Researcher: The target is a bacterial ketosteroid isomerase-like protein: MTPEECLRQYETASRNHDLDALLELIHDDAVYWFSNGTSHVGKPAIARAIRHNFETIEGEDYRILDPCWLIENDGCAVCTYRYEWAGKINGESMSGAGRGTCVMQRRGESWMVVHEHLSQGPAS

The starting nanobody, numbered sequentially along its chain, is: QVQLVESGGGLVQVGGSLRLSCVVSGSSVDLPFMGWYRQAPGKRREMVADISSPRGNVYAGSVKGRFTISRDNAKKTSYLQMNNVKPEDTGVYYCRLYDEESYWGQGTQVTVSS

Co-folded model of the target and the binder:
């Protein structure tokens, strides 16, 4: 599995709200910084945050766009990307966009996300 | 023991502003899963604002652009700034902390009068 393939599996699991599939791609000691300014340290905390998001947004379409691989070597991969989402909250259509940084560490023949840093898109 | 205490409710005139506060005790986390809900008489409790989403802060359509959720981690406090209030904003407002379980405050009454 390449880092790009791992990123696309992450995207697909996020779009499908497949928490089990997502958690298999996340390192036990990962650190996530969400675009709402919250910090989630360790896989149990990250899982709770993602589960809450999946319960809040119905019918979500989530896309990772324009990945740029800043580092890609045998043990470490780092990319930046844009994301877009659309879904329903309380029956009302909502959408948004932002940017992300993803840090991955190689684990055997796979890759694991060790850090995700999200921000909302450019203010203007 | 996690405890949530809402404050800042009261009587407010149509078009006015009010700021609700929710102080959390007994939690060691950075308030990652905070929300505000409200219940009007005879209606179900509904989500008003949520700060837990990785997609940013989210709002019910009826309050979007008028209400703002925020937090102060040093004070373990979440805020709901209510601007340009309308009669339909009348109700009991609850804060929610979601961890492994949901924790609710006792609620604070907001009454919008003309």
């Amino acid at each position: 599995m390449t880092p790009e393939e791992c990123l696309r599996q992450y995207e697909t699991a996020s779009r499908n709200h497949d928490l089990d599939a997502l958690l298999e791609l996340i390192h036990d000691d990962a650190v996530y910084w969400f675009s709402n300014g919250t910090s989630h340290v360790g896989k149990p905390a990250i899982a709770r945050a993602i589960r809450h998001n999946f319960e809040t947004i119905e019918g979500e379409d989530y896309r990772i766009l324009d990945p740029c691989w800043l580092i890609e070597n045998d043990g470490c991969a780092v990319c930046t990307y844009r994301y877009e989402w659309a879904g329903k909250i309380n029956g009302e259509s909502m959408s948004g966009a932002g940017r992300g940084t993803c840090v991955m560490q190689r684990r055997g023949e796979s890759w694991m996300v060790v850090h995700e840093h999200l921000s909302q898109g450019p203010a203007s | 023991q996690v405890q949530l205490v809402e404050s800042g409710g009261g009587l407010v005139q149509v078009g006015g502003s009010l700021r609700l506060s929710c102080v959390v005790s007994g939690s060691s986390v950075d308030l990652p899963f905070m929300g505000w809900y409200r219940q009007a008489p005879g209606k179900r409790r509904e989500m008003v604002a949520d700060i837990s989403s990785p997609r940013g802060n989210v709002y019910a359509g009826s309050v979007k652009g008028r209400f703002t959720i925020s937090r102060d981690n040093a004070k373990k406090t979440s805020y709901l700034q209510m601007n340009n209030v309308k009669p339909e904003d009348t109700g009991v407002y609850y804060c929610r902390l979601y961890d492994e379980e949901s924790y609710w405050g006792q609620g604070t009454q907001v009454t919008v009068s003309s």

Modeller: The structures and binding effects, however plausible, are all computed rather than measured.

Researcher: What does the swap R55V do in the binder's CDR2?

Modeller: Arg55 lies against the target's Glu60, Tyr62 and Trp85, forming a salt bridge with Glu60. With valine, predicted binding is about the same, so the starting design remains the running best. Val55 meets the target's Tyr83 and Trp85, and this nonpolar contact may offset the lost charge pair.

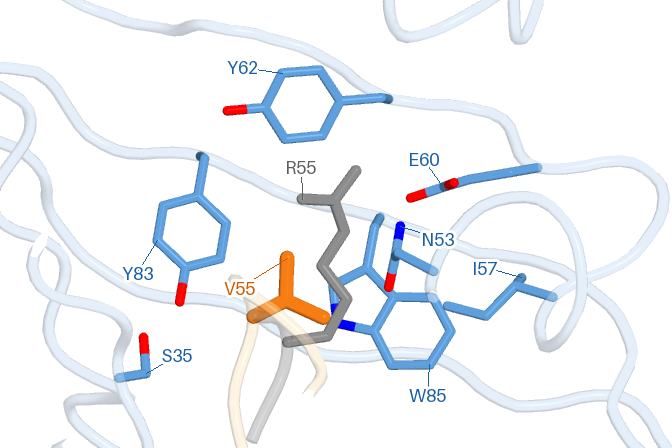
R55V near the target's Glu60, Tyr83 and Trp85, with the old side chain gray, the new one orange and target residues blue. Only one of the repeated predictions is pictured each time, with dashes for its possible hydrogen bonds; the description keeps to bonds found in a majority of the models.

Researcher: And P54L, next door?

Modeller: Pro54 rests on the target's Phe34 and Asn53. Predicted binding hardly moves, and proline stays. Leucine adds the target's Ile50 and a backbone hydrogen bond to its Asn53, but framework Met47 loses a backbone bond to the target's Asn90. Gains and losses may cancel.

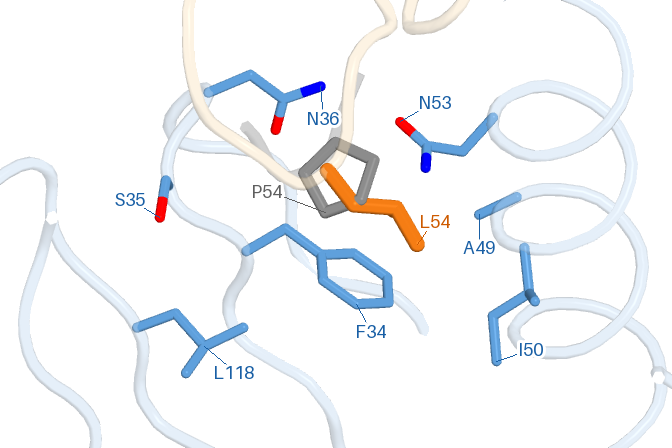
P54L with the target's Phe34, Ile50 and Asn53.

Researcher: What about G56P, also in CDR2?

Modeller: The backbone of Gly56 hydrogen-bonds to the target's Ser35. Proline gives weaker predicted binding and is dropped. No reliable pose emerges, so its contacts are unknown. Its ring may restrict a backbone that needs glycine's freedom.

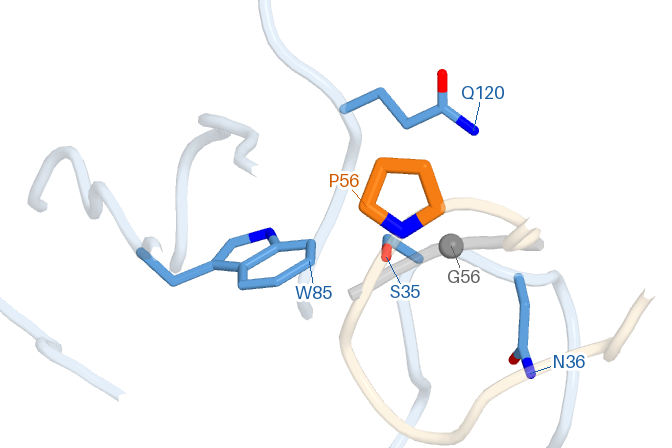
G56P with the target's Ser35, Asn36 and Trp85.

Researcher: How does G56K compare?

Modeller: It replaces the same glycine beside the target's Ser35. Predicted binding is again weaker, with the pose uncertain, and glycine stays. Since flexible lysine also fares poorly, there may be little room for a side chain.

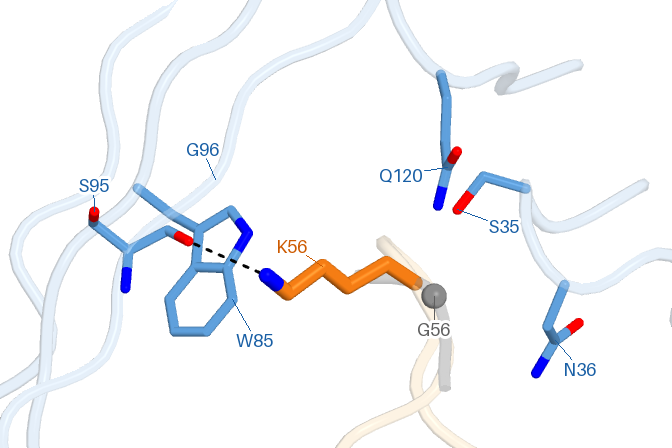
G56K with the target's Ser35, Trp85 and Gln120.

Researcher: Suppose a mutant combines I51T and G56H?

Modeller: In CDR2, Ile51 and Gly56 make backbone hydrogen bonds to the target's Asn36 and Ser35, respectively. The pair weakens predicted binding and is set aside, also without a trustworthy pose. That fits a preference for glycine, though the two swaps cannot be separated.

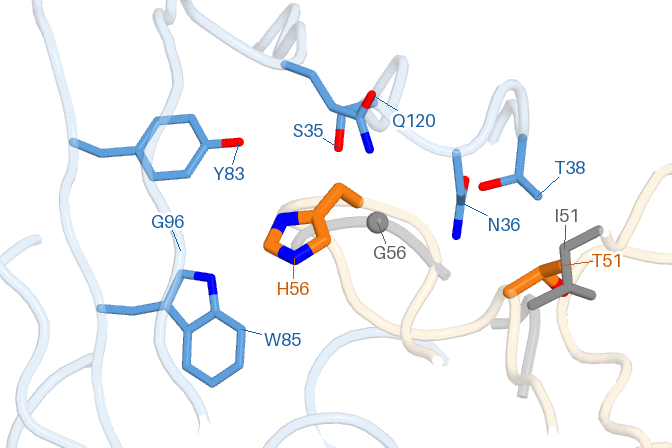
I51T and G56H with the target's Ser35, Asn36 and Thr38.

Researcher: What happens with S53L in that loop?

Modeller: Ser53 hydrogen-bonds to the target's Asn53 and, through its backbone, to Asn36. Predicted binding becomes much stronger, making this the running best. Leu53 keeps the backbone bond and settles against the target's Thr56 and Ile57. Elsewhere, the binder's Phe33 and Met47 gain contact with the target's His52 and Met94, respectively. Burying nonpolar surface probably outweighs the hydrogen bonds lost, including that from the binder's Asp50 to His52.

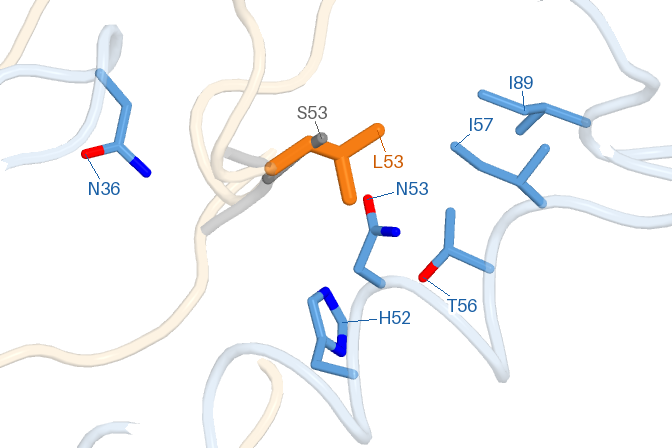
S53L with the target's Asn53, Thr56 and Ile57.

Researcher: With Leu53 in place, what does S52L do?

Modeller: The binder's Ser52 sits against the target's His52. This mutant is predicted to bind far more weakly and is not kept. Leu52 takes over the target's Thr56 and Ile57, while Leu53 moves to Phe34 and His40 and loses its backbone bond to Asn36. The leucines seem to compete for one patch in this loop.

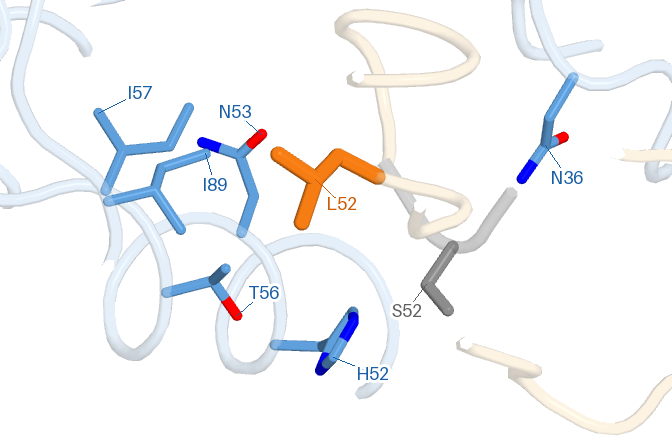
S52L with the target's His52, Thr56 and Ile57.

Researcher: Over in CDR1, how does F33Y fare?

Modeller: Phe33 contacts the target's Arg48, Ala49 and His52. There is no appreciable change in predicted binding, so phenylalanine stays. Tyrosine only grazes the target's His40 and Ala49, but new hydrogen bonds may compensate: the binder's Ser52 reaches the target's His52, and framework Arg71 reaches the target's Asn36 backbone.

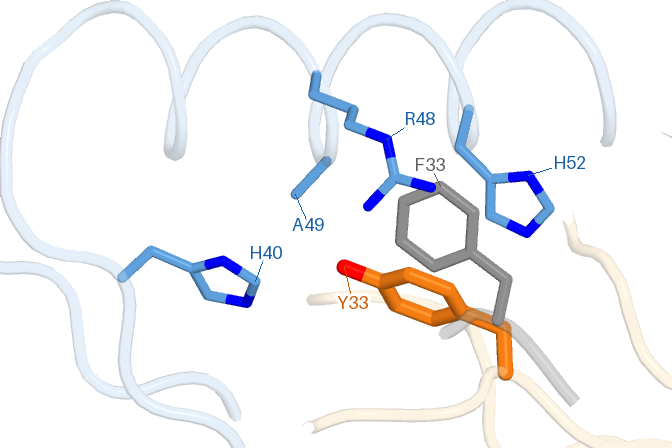
F33Y with the target's His40, Arg48, Ala49 and His52.

Researcher: What about L53E together with Y98D?

Modeller: Leu53 covers the target's Thr56 and Ile57 and bonds to Asn36, while Tyr98 in CDR3 leans on the target's His52. Predicted binding is much weaker, and neither swap is retained. Glu53 hydrogen-bonds to the target's Asn53 and Thr56 but leaves Ile57, and Asp98 lands near the target's Glu55. Lost nonpolar packing and repulsion between like charges could both contribute.

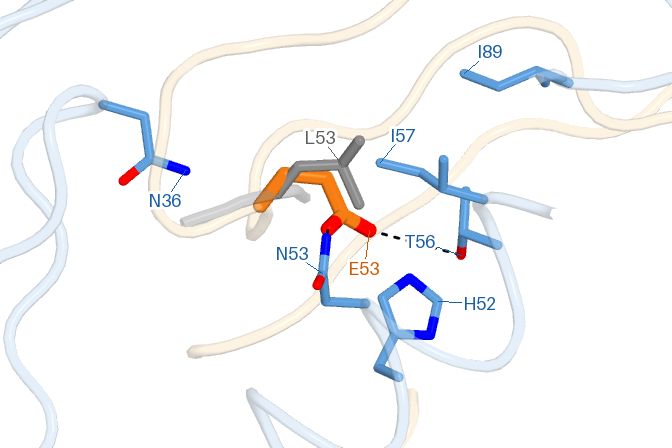
L53E with the target's Asn53, Thr56 and Ile57.

Researcher: And P32N in CDR1?

Modeller: Pro32 only brushes the target's Arg48. Asparagine makes predicted binding stronger and joins Leu53 in the running best. Asn32 fits against the target's Thr38 and His40, and the binder's Arg71 gains a hydrogen bond to the target's Asn36 backbone. A small polar residue plausibly suits these polar strand residues, and removing proline may let the loop approach them.

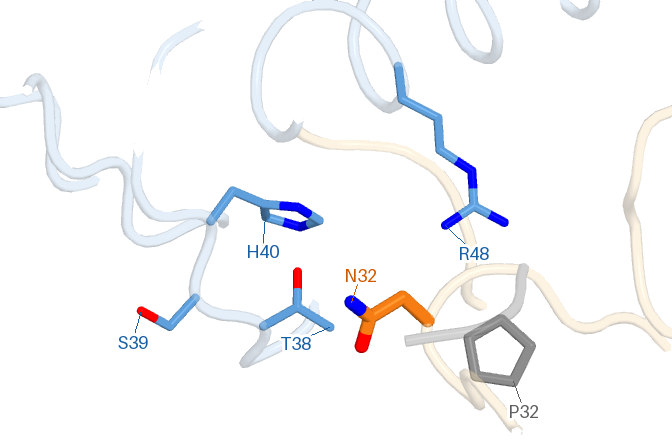
P32N with the target's Thr38, His40 and Arg48.

Researcher: What does P54L do in this background?

Modeller: Pro54 touches the target's Phe34 and Asn53 and shares a backbone hydrogen bond with Ser35. This time predicted binding is far weaker, so proline remains. Leucine keeps those contacts and adds the target's Ala49 and Ile50, while the binder's Arg55 loses a hydrogen bond to the target's Ser14. The contacts do not readily explain so large a drop.

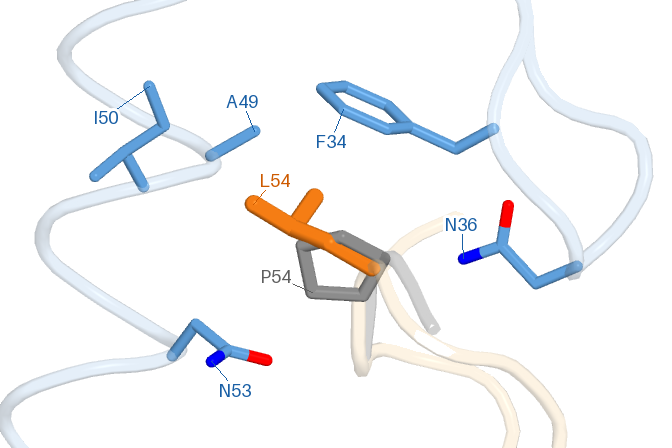
P54L with the target's Phe34, Ala49, Ile50 and Asn53.

Researcher: How about D30L in CDR1?

Modeller: Asp30 forms a salt bridge with the target's Arg48. The swap leaves predicted binding weaker and is discarded. Leu30 finds no lasting contact, so the charge pair appears to be lost for nothing in return.

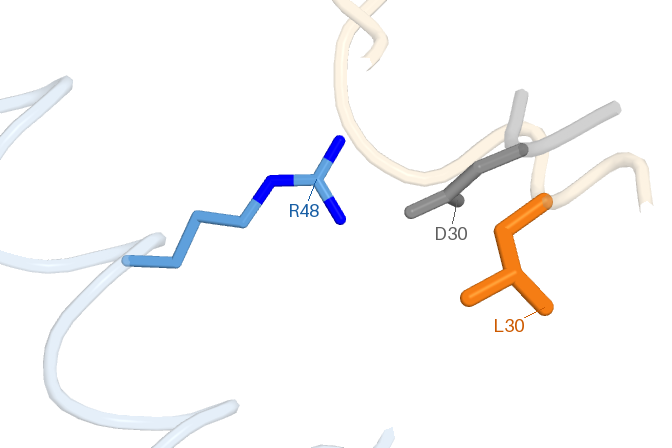
D30L with the target's Arg48.

Researcher: And S52L, now that the binder carries Asn32?

Modeller: Ser52 still rests on the target's His52. Once more predicted binding is much weaker, and serine stays. Leu52 claims the target's Thr56 and Ile57, sending Leu53 to Phe34 and Ala49 without its bond to Asn36. The same competition seems likely.

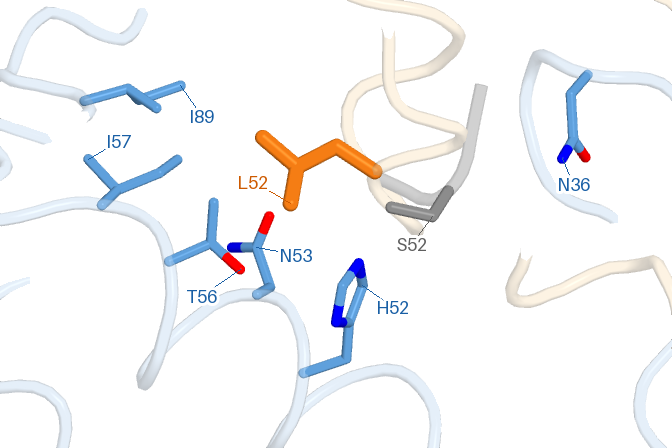
S52L with the target's Asn36, His52, Thr56 and Ile57.

Researcher: What comes of pairing R55I with D99T?

Modeller: Arg55 now hydrogen-bonds to the target's Ser14 and Tyr83, pairs with Glu60, and contacts Tyr62, Tyr83 and Trp85. Asp99 in CDR3 has no consistent partner. The mutant's predicted binding is far weaker, leaving the running best unchanged. Ile55 retains only the packing against Tyr83 and Trp85, and Thr99 skims the target's Arg48. Arginine may matter more here than when valine replaced it, but losing a negative charge near Arg48 could also hurt.

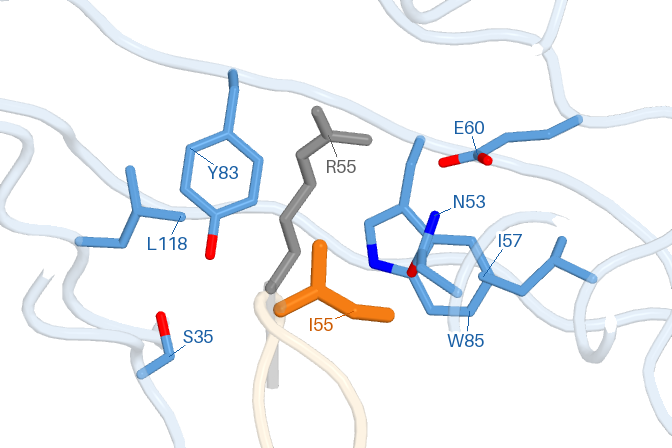
R55I with the target's Glu60, Tyr83 and Trp85.

Researcher: And P54I with Y98D?

Modeller: Pro54 contacts the target's Phe34, Ser35 and Asn53, and Tyr98 its His52. Together the swaps make predicted binding much weaker, and both are dropped. Ile54 adds the target's Ala49 and Ile50, and Asp98 still touches His52, but the binder's Arg55 loses its bond to Ser14 and its packing on Tyr83. Disturbing that arginine may contribute, though neither swap is isolated.

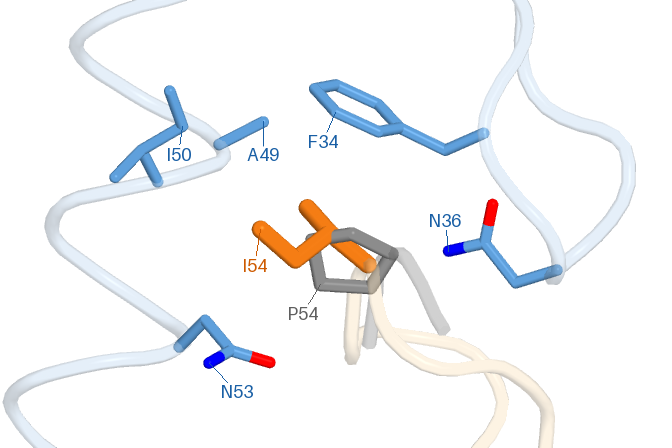
P54I with the target's Phe34, Ala49 and Ile50.

Researcher: What if S52L and P54L come together?

Modeller: Ser52 meets the target's His52, and Pro54 its Phe34, Ser35 and Asn53. Predicted binding is stronger, and this becomes the running best, although each swap alone is strongly unfavorable in the same background. The binder shifts its pose. Leu52 spans the target's His52, Thr56 and Ile57, while Leu54 reaches Tyr32, Phe34 and Ile50. Leu53 gives up its bond to the target's Asn36, which the binder's Asn32 now bonds to, and Asp30 bonds to the target's His40. Changing both positions probably allows an arrangement in which all three leucines find room.

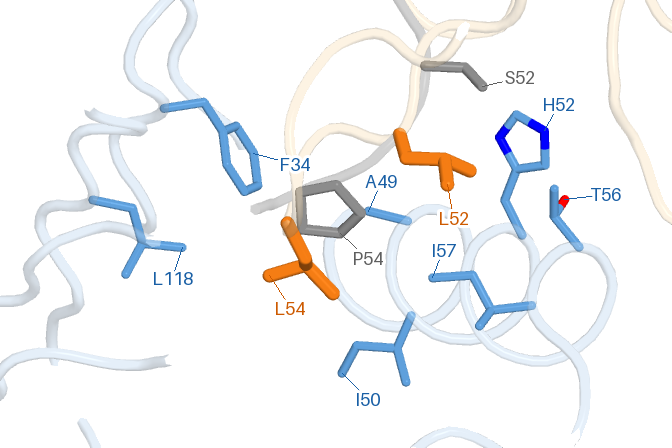
S52L and P54L with the target's Phe34, Ile50, His52, Thr56 and Ile57.

Researcher: Which design is best overall?

Modeller: That one, carrying P32N, S52L, S53L and P54L. Its modelled interface is confident, and its predicted binding is much stronger than at the start. Its sequence is: QVQLVESGGGLVQVGGSLRLSCVVSGSSVDLNFMGWYRQAPGKRREMVADILLLRGNVYAGSVKGRFTISRDNAKKTSYLQMNNVKPEDTGVYYCRLYDEESYWGQGTQVTVSS

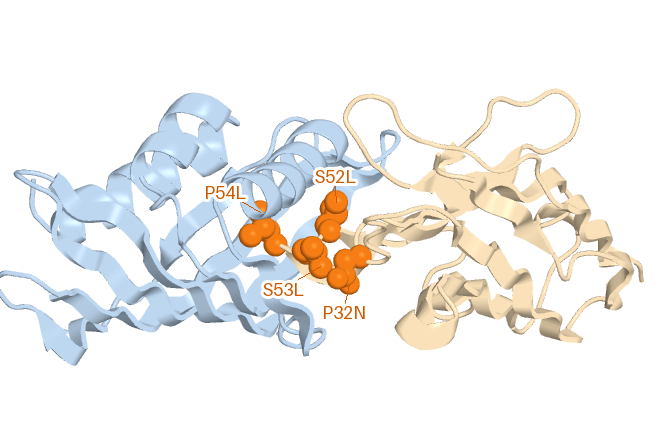
The final complex, with the target pale blue, the binder pale orange and side chains that differ from the start as orange spheres.

Researcher: So what does this target want from a binder?

Modeller: The predictions favor leucines at binder positions 52 to 54, covering the target's Tyr32, Phe34, Ala49, Ile50, His52, Thr56 and Ile57. Leu53 helps alone, whereas Leu52 and Leu54 help only as a pair.

Around that core, they favor polar Asp30 and Asn32 facing the target's His40, Asn36 and Thr38, and an aromatic ring at binder position 33. In the final model, the binder's Arg55 pairs with the target's Glu60 beside Tyr62 and Trp85, Tyr98 lies along the helix from Arg48 to Glu55, and Asp99 pairs with Arg48. Framework Met47 and CDR2's Val58 supply nonpolar contact with the target's Ile89.

The predictions argue against replacing the binder's Gly56 or putting leucine at position 30. Less certainly, since they appear only in double mutants, acidic residues at binder positions 53 and 98 are also best avoided.